# Mutating an antibody Fv against the arabinose operon regulatory protein

The target is the arabinose operon regulatory protein from Mycoplasmatota.

Target sequence: MNIKSHTNKTEQIIQNAVKYINSNYSDLNVSLESVSDYLNISVSYLSMLFSKNQKISFNKYLVKVRMEKAKELLKFTKDKVINISRLVGYNEVYYFSHSFKKYTGVSPKEFRANV

Starting Fv, numbered sequentially along each chain: VH: DVQLQESGPSLVKPSQTLSLTCSVTGDSVKVGSWSWIRKFPGNRLEYMGYVSYKRKTIYNPSLKSRISITRDTSKNQYYLDLNSVTTEDTATYYCANDLKNYWGQGTLVTVSA VL: DIVLTQSPATLSVTPGNSVSLSCRASQSIEMGLHWYQQKSHESPRLLIKFADLLESGIPSRFSGSGSGTDFTLSINSVETEDFGMYFCQQVYGKLYTFGGGTKLEIK

This is the structural model for those sequences.
């Protein structure tokens, strides 16, 4: 077995998953299932690899990408919170606001007021 | 505790449809992947397929034209339909969530005239 | 389709001795392999996840190794309760597949 070749393939899978998420986070349909389909591997294998190599779960990583982009939009634009929620991949502003508060500790409105 | 229980006929005639139900308690079939696996008399295991998040299904190509796996989240059940059975479909059928290591006890289904 | 070939088909062993069971994949599956034990009239029992991770509650005499295409289940000092069927399963591809099994029997 070529240990270096194995390590490179695992890193390629994870790098491609991360790249896909970072490019597509605004699509509300991004999920373990859609990314695993894109990579042509199982959900089980992607979930295990992601947790092992990224030290956080796939879902936590996706939330992180979406919320960091939401913070940027709140800080540098005047867009309404409902529009920002859609731009970062949420179809309901209430759920977005709840997730944002869980992630940052404050509501989107409060976050914007303090930047 | 999570329990999976297969139910359905133990005898099916050739050319009929084999229909099985998996009743799940202690977890929700709405989340995750829920599968059917069978063991033939020669101790060979075959992964038949699964239904997962948003009703996406993956089927074994050898069964693709004959198999349907569906679920009913209100009853917390999922189902196997295998059309046009032959004696070669005689097996013990398991429902499973193998990612979480949940297995039913299995039910023997015999296909004979 | 990812085909798993298990060898040997049957392995006879005296309790107390150690054995190794082989599973070979038709293409690389990285670490995406599980090992199961199945005794008569029982459901499969998961032993090893992702090639080498021992499942909770499984005796430490069981271990797994390998990656890519060649995988091994090792049983150190076989006990009488260990006799039965052993299956590998790949979980790398979207459709999971099983190997043909190895029967472990008393010599």
């Amino acid at each position: 077995m070529n240990i270096k070749s194995h390590t490179n393939k695992t890193e390629q899978i994870i790098q491609n998953a991360v790249k896909y998420i970072n490019s597509n986070y605004s699509d509300l349909n991004v999920s373990l299932e859609s990314v695993s389909d894109y990579l042509n591997i199982s959900v089980s294998y992607l979930s295990m690899l992601f947790s092992k190599n990224q030290k956080i779960s796939f879902n936590k990583y996706l939330v992180k990408v979406r919320m960091e982009k939401a913070k940027e939009l709140l800080k540098f634009t005047k867009d309404k919170v409902i529009n920002i929620s859609r731009l970062v991949g949420y179809n309901e502003v209430y759920y977005f606001s709840h997730s944002f508060k869980k992630y940052t500790g404050v509501s989107p409105k409060e976050f914007r007021a303090n930047v | 505790d999570v329990q999976l229980q297969e139910s359905g006929p133990s005898l099916v005639k050739p050319s009929q449809t084999l229909s099985l139900t998996c009743s799940v308690t202690g977890d929700s079939v709405k989340v995750g992947s829920w599968s059917w696996i069978r063991k033939f008399p020669g101790n060979r295991l075959e992964y038949m397929g699964y239904v997962s998040y948003k009703r996406k299904t993956i089927y074994n190509p050898s069964l693709k034209s004959r198999i349907s796996i569906t679920r009913d989240t209100s009853k917390n059940q999922y189902y196997l339909d295998l059309n046009s059975v032959t004696t070669e479909d005689t097996a013990t059928y398991y429902c499973a969530n193998d990612l979480k290591n949940y297995w039913g006890q299995g039910t023997l289904v015999t296909v004979s005239a | 389709d990812i085909v798993l070939t298990q060898s040997p088909a049957t392995l006879s062993v005296t309790p107390g001795n150690s054995v190794s069971l082989s599973c070979r994949a038709s293409q690389s599956i990285e670490m995406g392999l599980h090992w199961y034990q199945q005794k008569s009239h029982e459901s499969p029992r998961l032993l090893i996840k992702f090639a080498d991770l021992l499942e909770s509650g499984i005796p430490s005499r069981f271990s797994g190794s390998g990656s890519g295409t060649d995988f091994t289940l090792s049983i150190n000092s076989v006990e009488t309760e260990d006799f039965g069927m052993y299956f590998c399963q790949q979980v790398y591809g979207k459709l999971y597949t099983f190997g043909g099994g190895t029967k472990l029997e008393i010599k």

Every structure and binding outcome here is a prediction from a modelled interface, not a measurement.

## 1. VH serine 33 to tyrosine

Within the binder, changing VH serine 33 to tyrosine greatly increases predicted affinity. The starting Fv cannot be placed reliably on the target, whereas this mutant docks with Tyr33, in CDR-H1, against target Glu33 and Val43. A larger, more hydrophobic side chain seems to suit the position. This becomes the running best.

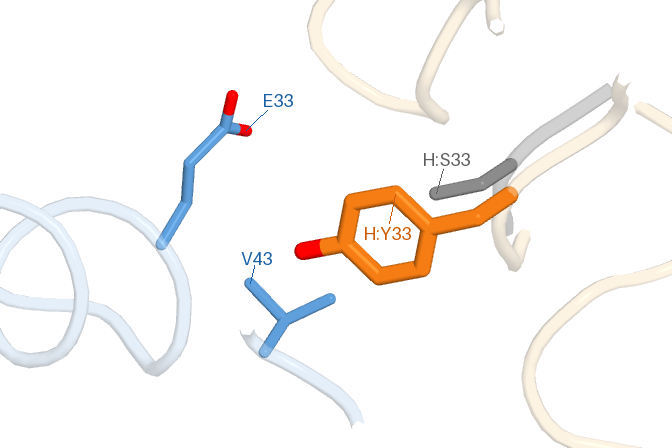
VH serine 33 to tyrosine beside target Glu33 and Val43, with the old side chain gray, the new one orange and target residues blue. Dashes in these pictures mark polar contacts in a single prediction; the text goes by what most predictions agree on, which may be fewer bonds.

## 2. VH tyrosine 33 to serine, VL glutamate 30 to aspartate

Our model suggests that VH tyrosine 33 to serine with VL glutamate 30 to aspartate severely hinders recognition. The pair removes the new ring and shortens a CDR-L1 residue that lies against target Lys9 and Tyr45. No convincing complex remains, and either mutation could be responsible.

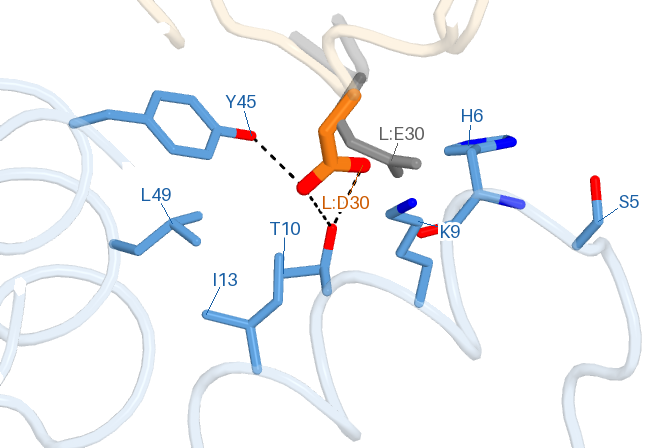
VL glutamate 30 to aspartate near target Lys9, Thr10 and Tyr45.

## 3. VL glycine 32 to proline

If you change VL glycine 32 to proline, predicted binding drops sharply. This CDR-L1 glycine only grazes target Tyr45, so its contacts hardly explain why the mutant has no dependable binding mode. Proline restricts the backbone and removes an amide hydrogen, which may distort the loop.

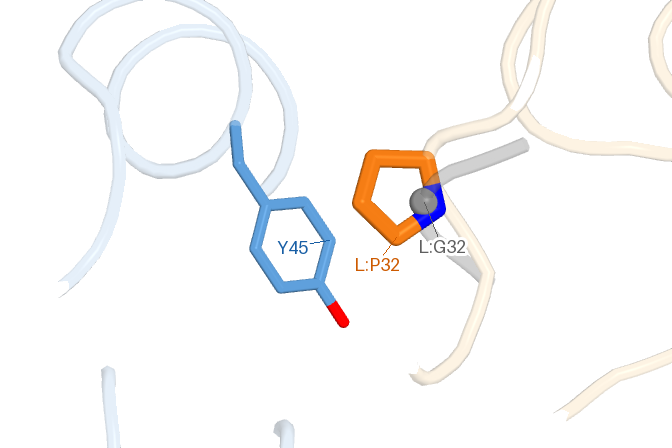
VL glycine 32 to proline beside target Tyr45.

## 4. VH lysine 54 to histidine, VL tyrosine 92 to leucine

According to the structural model, VH lysine 54 to histidine with VL tyrosine 92 to leucine decreases binding. In CDR-H2, lysine brushes target Ser31, and histidine adds only a glancing contact with target Glu33. In CDR-L3, leucine keeps tyrosine's packing on target Ile41 and Tyr45 and its main-chain hydrogen bond to Ser42. Such similar contacts leave the decline unexplained.

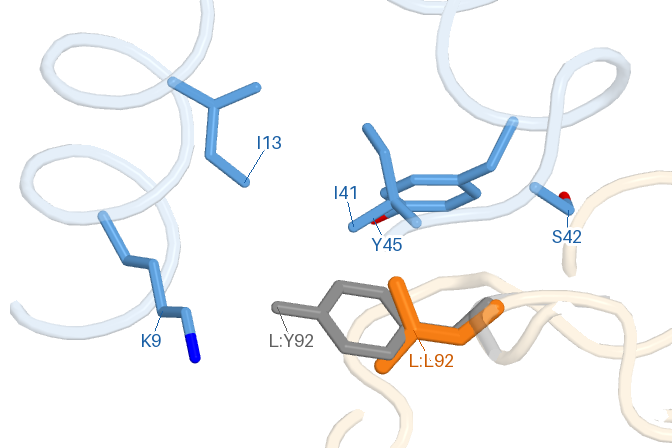
VL tyrosine 92 to leucine beside target Ile41, Ser42 and Tyr45.

## 5. VL tyrosine 92 to serine, VL tyrosine 96 to asparagine

Grafting VL tyrosine 92 to serine and tyrosine 96 to asparagine onto the running best greatly loosens its predicted grip. The first ring covers target Ile41 and Tyr45, and the second rests on Ser42. Small polar replacements probably leave CDR-L3 too little packing surface, and the Fv no longer docks reliably.

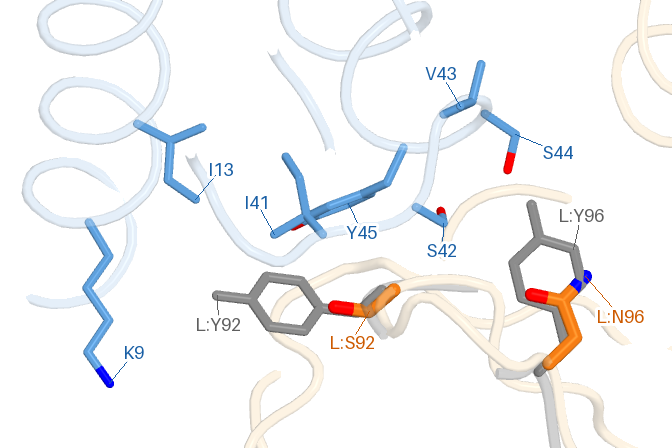
VL tyrosine 92 to serine and tyrosine 96 to asparagine near target Ile41, Ser42 and Tyr45.

## 6. VH tyrosine 33 to serine, VH asparagine 101 to glycine

Predicted affinity for VH tyrosine 33 to serine with asparagine 101 to glycine is badly compromised. Asn101, in CDR-H3, has no persistent target contact, so losing the ring beside target Glu33 and Val43 is the likelier reason the placement becomes uncertain. Glycine could also loosen its own loop.

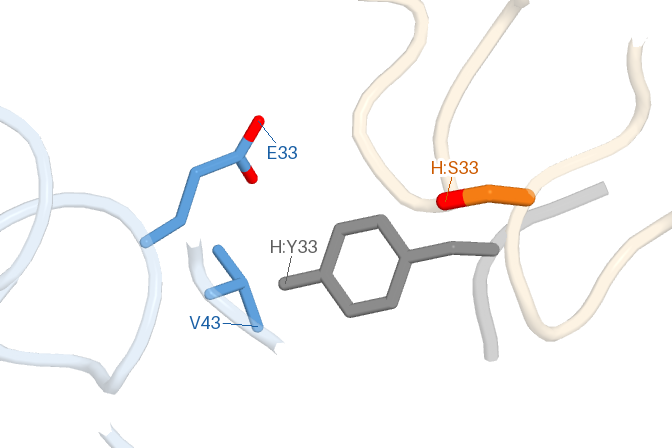
VH tyrosine 33 to serine beside target Glu33 and Val43.

## 7. VH tyrosine 33 to isoleucine

Changing VH tyrosine 33 to isoleucine hardly alters the binder's predicted affinity. Yet isoleucine gives up the packing on target Glu33 and Val43 without finding a lasting substitute. Those contacts therefore cannot fully explain tyrosine's advantage over serine; perhaps hydrophobic bulk here supports the surrounding loops. The running best keeps tyrosine.

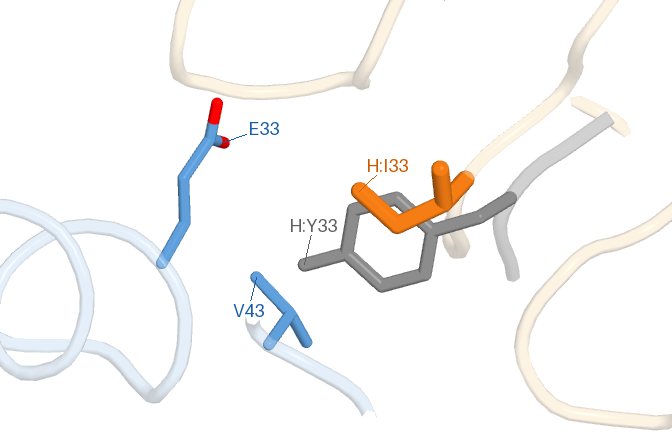
VH tyrosine 33 to isoleucine near target Glu33 and Val43.

## 8. VL methionine 31 to leucine, VL tyrosine 92 to arginine

Our model suggests that VL methionine 31 to leucine with tyrosine 92 to arginine enhances recognition. Leu31, in CDR-L1, keeps the backbone hydrogen bond to target Tyr45 and adds hydrophobic packing on Met48. Arg92 retains the contacts with target Ser42 and Tyr45 but leaves Ile41.

Nearby, VL Glu30 gains packing on target Thr10 and a hydrogen bond to Tyr45. A better-seated CDR-L1 may explain the gain, though neither mutation can take sole credit. Both enter the running best.

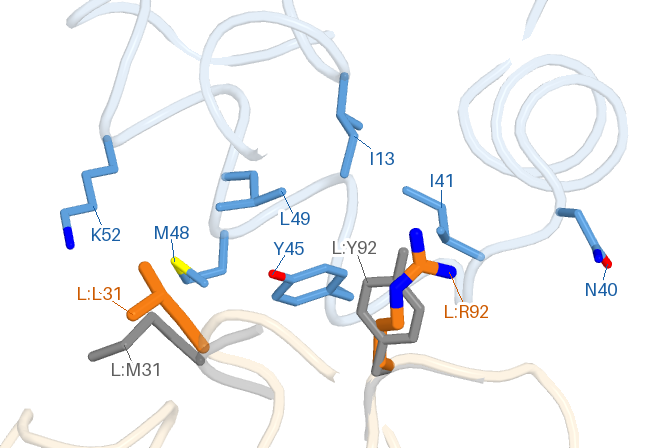
VL tyrosine 92 to arginine and methionine 31 to leucine near target Ile41, Tyr45 and Met48.

## 9. VL glutamate 30 to aspartate

If you change VL glutamate 30 to aspartate alone, modelled binding falls steeply. Glutamate lies against target Lys9, Thr10 and Tyr45 and hydrogen-bonds to that tyrosine, while aspartate rests only on target His6. The charge is the same, so the reach of one extra methylene appears to matter.

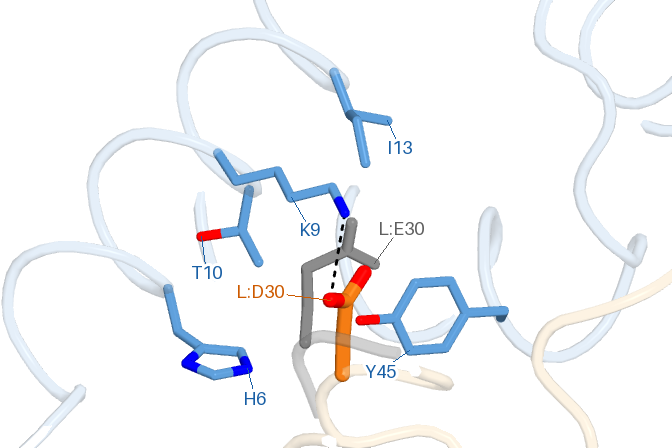
VL glutamate 30 to aspartate among target His6, Lys9, Thr10 and Tyr45.

## 10. VL glutamate 30 to asparagine, VL arginine 92 to tyrosine

According to the structural model, VL glutamate 30 to asparagine with arginine 92 to tyrosine greatly decreases binding. Tyr92 regains target Ile41 and holds on to Ser42 and Tyr45. The shorter, neutral Asn30 loses the hydrogen bond and merely skims target His6, Lys9, Ile13 and Tyr45, making it the likelier cause.

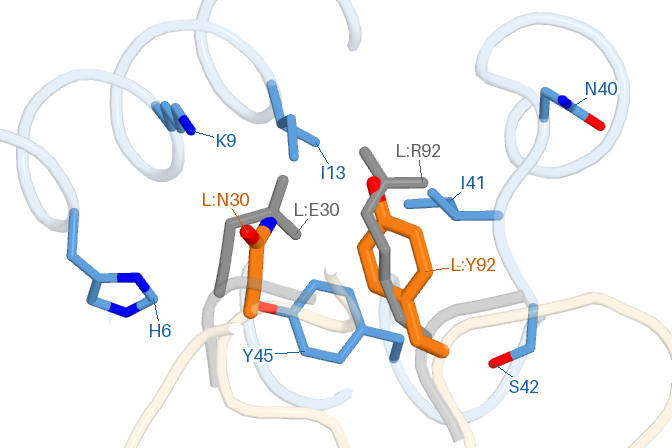
VL arginine 92 to tyrosine and glutamate 30 to asparagine near target Lys9, Ile41 and Tyr45.

## 11. VL glutamate 30 to isoleucine

Grafting VL glutamate 30 to isoleucine onto the running best is expected to loosen its grip drastically. No trustworthy docking emerges. A branched hydrocarbon can neither replace the side-chain hydrogen bonding of glutamate nor complement the charge of target Lys9, which may be why it fares so poorly.

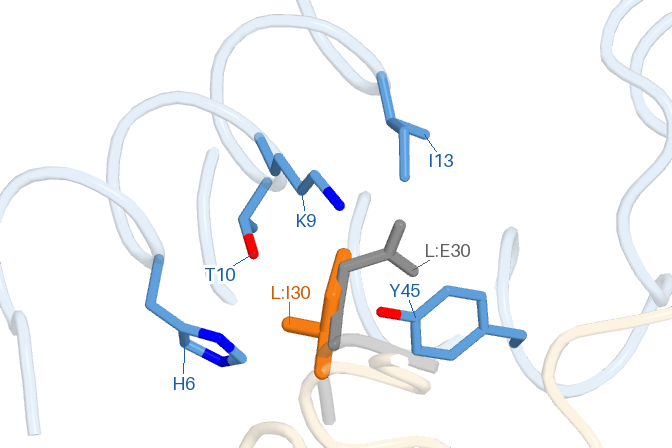
VL glutamate 30 to isoleucine near target Lys9, Thr10 and Tyr45.

## 12. VL phenylalanine 50 to tyrosine

Computed affinity for VL phenylalanine 50 to tyrosine is essentially unaltered. This CDR-L2 ring still meets target Tyr45 and Met48, but trades packing on Ser44 for a hydrogen bond to its backbone. VL Lys94 also gains a hydrogen bond to target Ser36. The cost of stripping water from these groups may cancel the benefit, and phenylalanine stays.

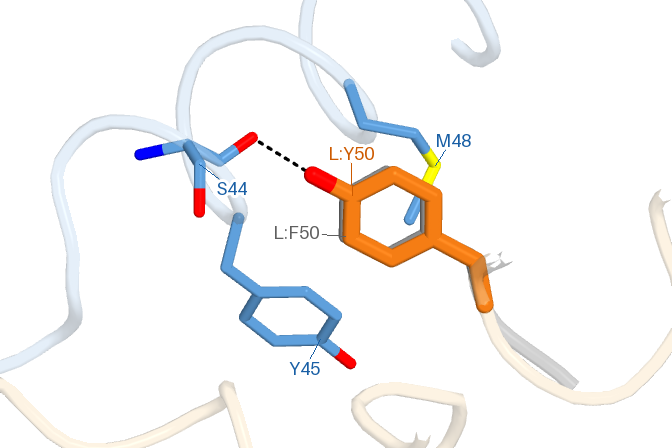
VL phenylalanine 50 to tyrosine beside target Ser44, Tyr45 and Met48.

## 13. VL phenylalanine 50 to leucine

Within the binder, changing VL phenylalanine 50 to leucine increases predicted affinity. Leucine leaves target Ser44, keeps Tyr45 and Met48, and picks up Leu49 and Lys52 on the same helix.

Elsewhere in VL, Leu53 now meets target Lys52, Tyr96 meets target Ser44, and Arg92 hydrogen-bonds to the backbone of target Asn40. The smaller side chain plausibly lets VL settle more snugly against the helix. This becomes the running best.

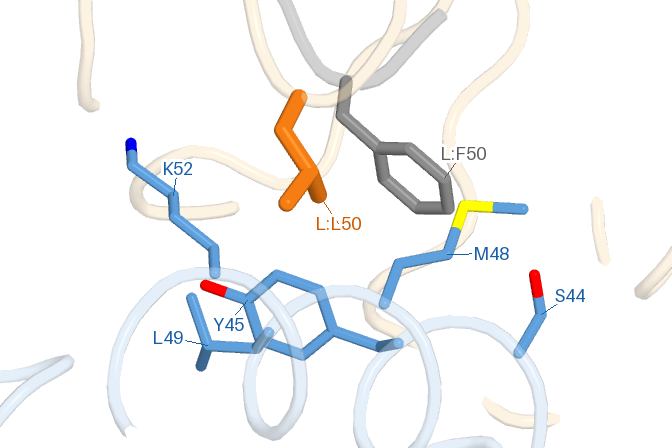
VL phenylalanine 50 to leucine beside target Tyr45, Met48, Leu49 and Lys52.

## 14. VL valine 91 to threonine

Our model suggests that VL valine 91 to threonine strongly hinders recognition. Valine hydrogen-bonds to target Ser42 through its backbone, which threonine could also do, so that contact does not explain the loss of a credible complex. A hydroxyl in place of a methyl may upset the packing beneath CDR-L3.

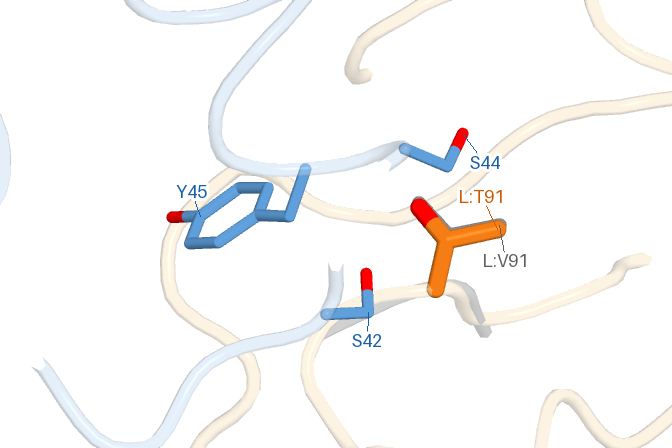
VL valine 91 to threonine, laid onto the running best's pose, near target Ser42, Ser44 and Tyr45.

## 15. VL arginine 92 to tyrosine, VL glycine 93 to histidine

If you change VL arginine 92 to tyrosine and glycine 93 to histidine, predicted binding roughly stays put. Tyr92 loses the bond to target Asn40 but keeps Ile41, Ser42 and Tyr45, while His93, like glycine, only brushes target Ser42.

VL Tyr96 gains a hydrogen bond to target Ser44, but VL Glu30 lets go of target Tyr45, and VL Leu31 of target Thr10. These shifts may offset one another. Neither mutation is carried forward.

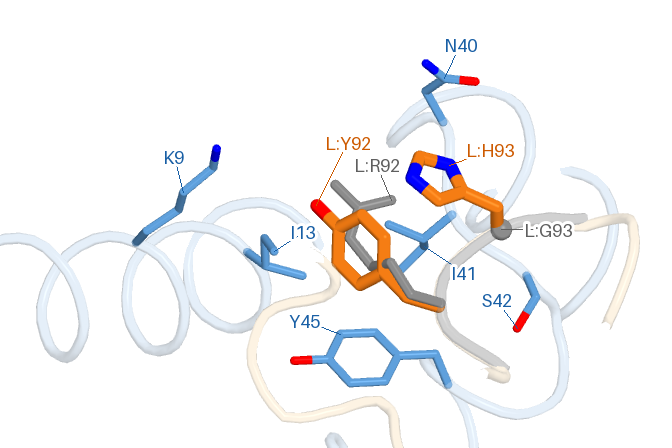
VL arginine 92 to tyrosine and glycine 93 to histidine near target Asn40, Ile41, Ser42 and Tyr45.

## What the predictions favor

The best design overall is mutant 13, carrying VH Tyr33 and VL Leu31, Leu50 and Arg92. It is predicted to bind far better than the starting Fv, with moderate confidence in the interface.

Final sequence: VH: DVQLQESGPSLVKPSQTLSLTCSVTGDSVKVGYWSWIRKFPGNRLEYMGYVSYKRKTIYNPSLKSRISITRDTSKNQYYLDLNSVTTEDTATYYCANDLKNYWGQGTLVTVSA VL: DIVLTQSPATLSVTPGNSVSLSCRASQSIELGLHWYQQKSHESPRLLIKLADLLESGIPSRFSGSGSGTDFTLSINSVETEDFGMYFCQQVRGKLYTFGGGTKLEIK

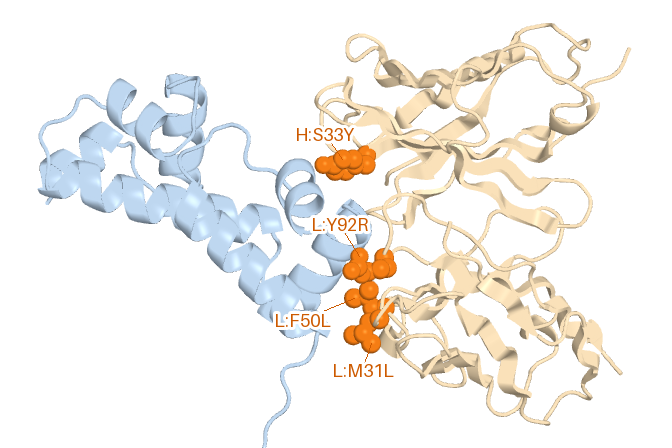
The final complex, with the target pale blue, the binder pale orange and the side chains that differ from the start as orange spheres.

VL carries most of the modelled interface, around target Ser42, Tyr45 and Met48. The predictions favor glutamate at VL 30, beside target Lys9, and leucine over an aromatic ring at VL 50. VL Leu31 and Arg92 are favored as a pair, though position 92 also accommodates tyrosine alongside His93. The backbones of VL 91 and 92 hold target Ser42, and VL Lys94 forms a salt bridge with target Asp37.

In VH, position 33 favors bulk, either tyrosine or isoleucine, while Ser52 and Tyr53 hydrogen-bond to target Glu33 and Ser31, respectively.

The predictions argue against serine at VH 33, shorter or nonpolar residues at VL 30, proline for VL Gly32, threonine for VL Val91, and small polar residues at VL 92 and 96 together.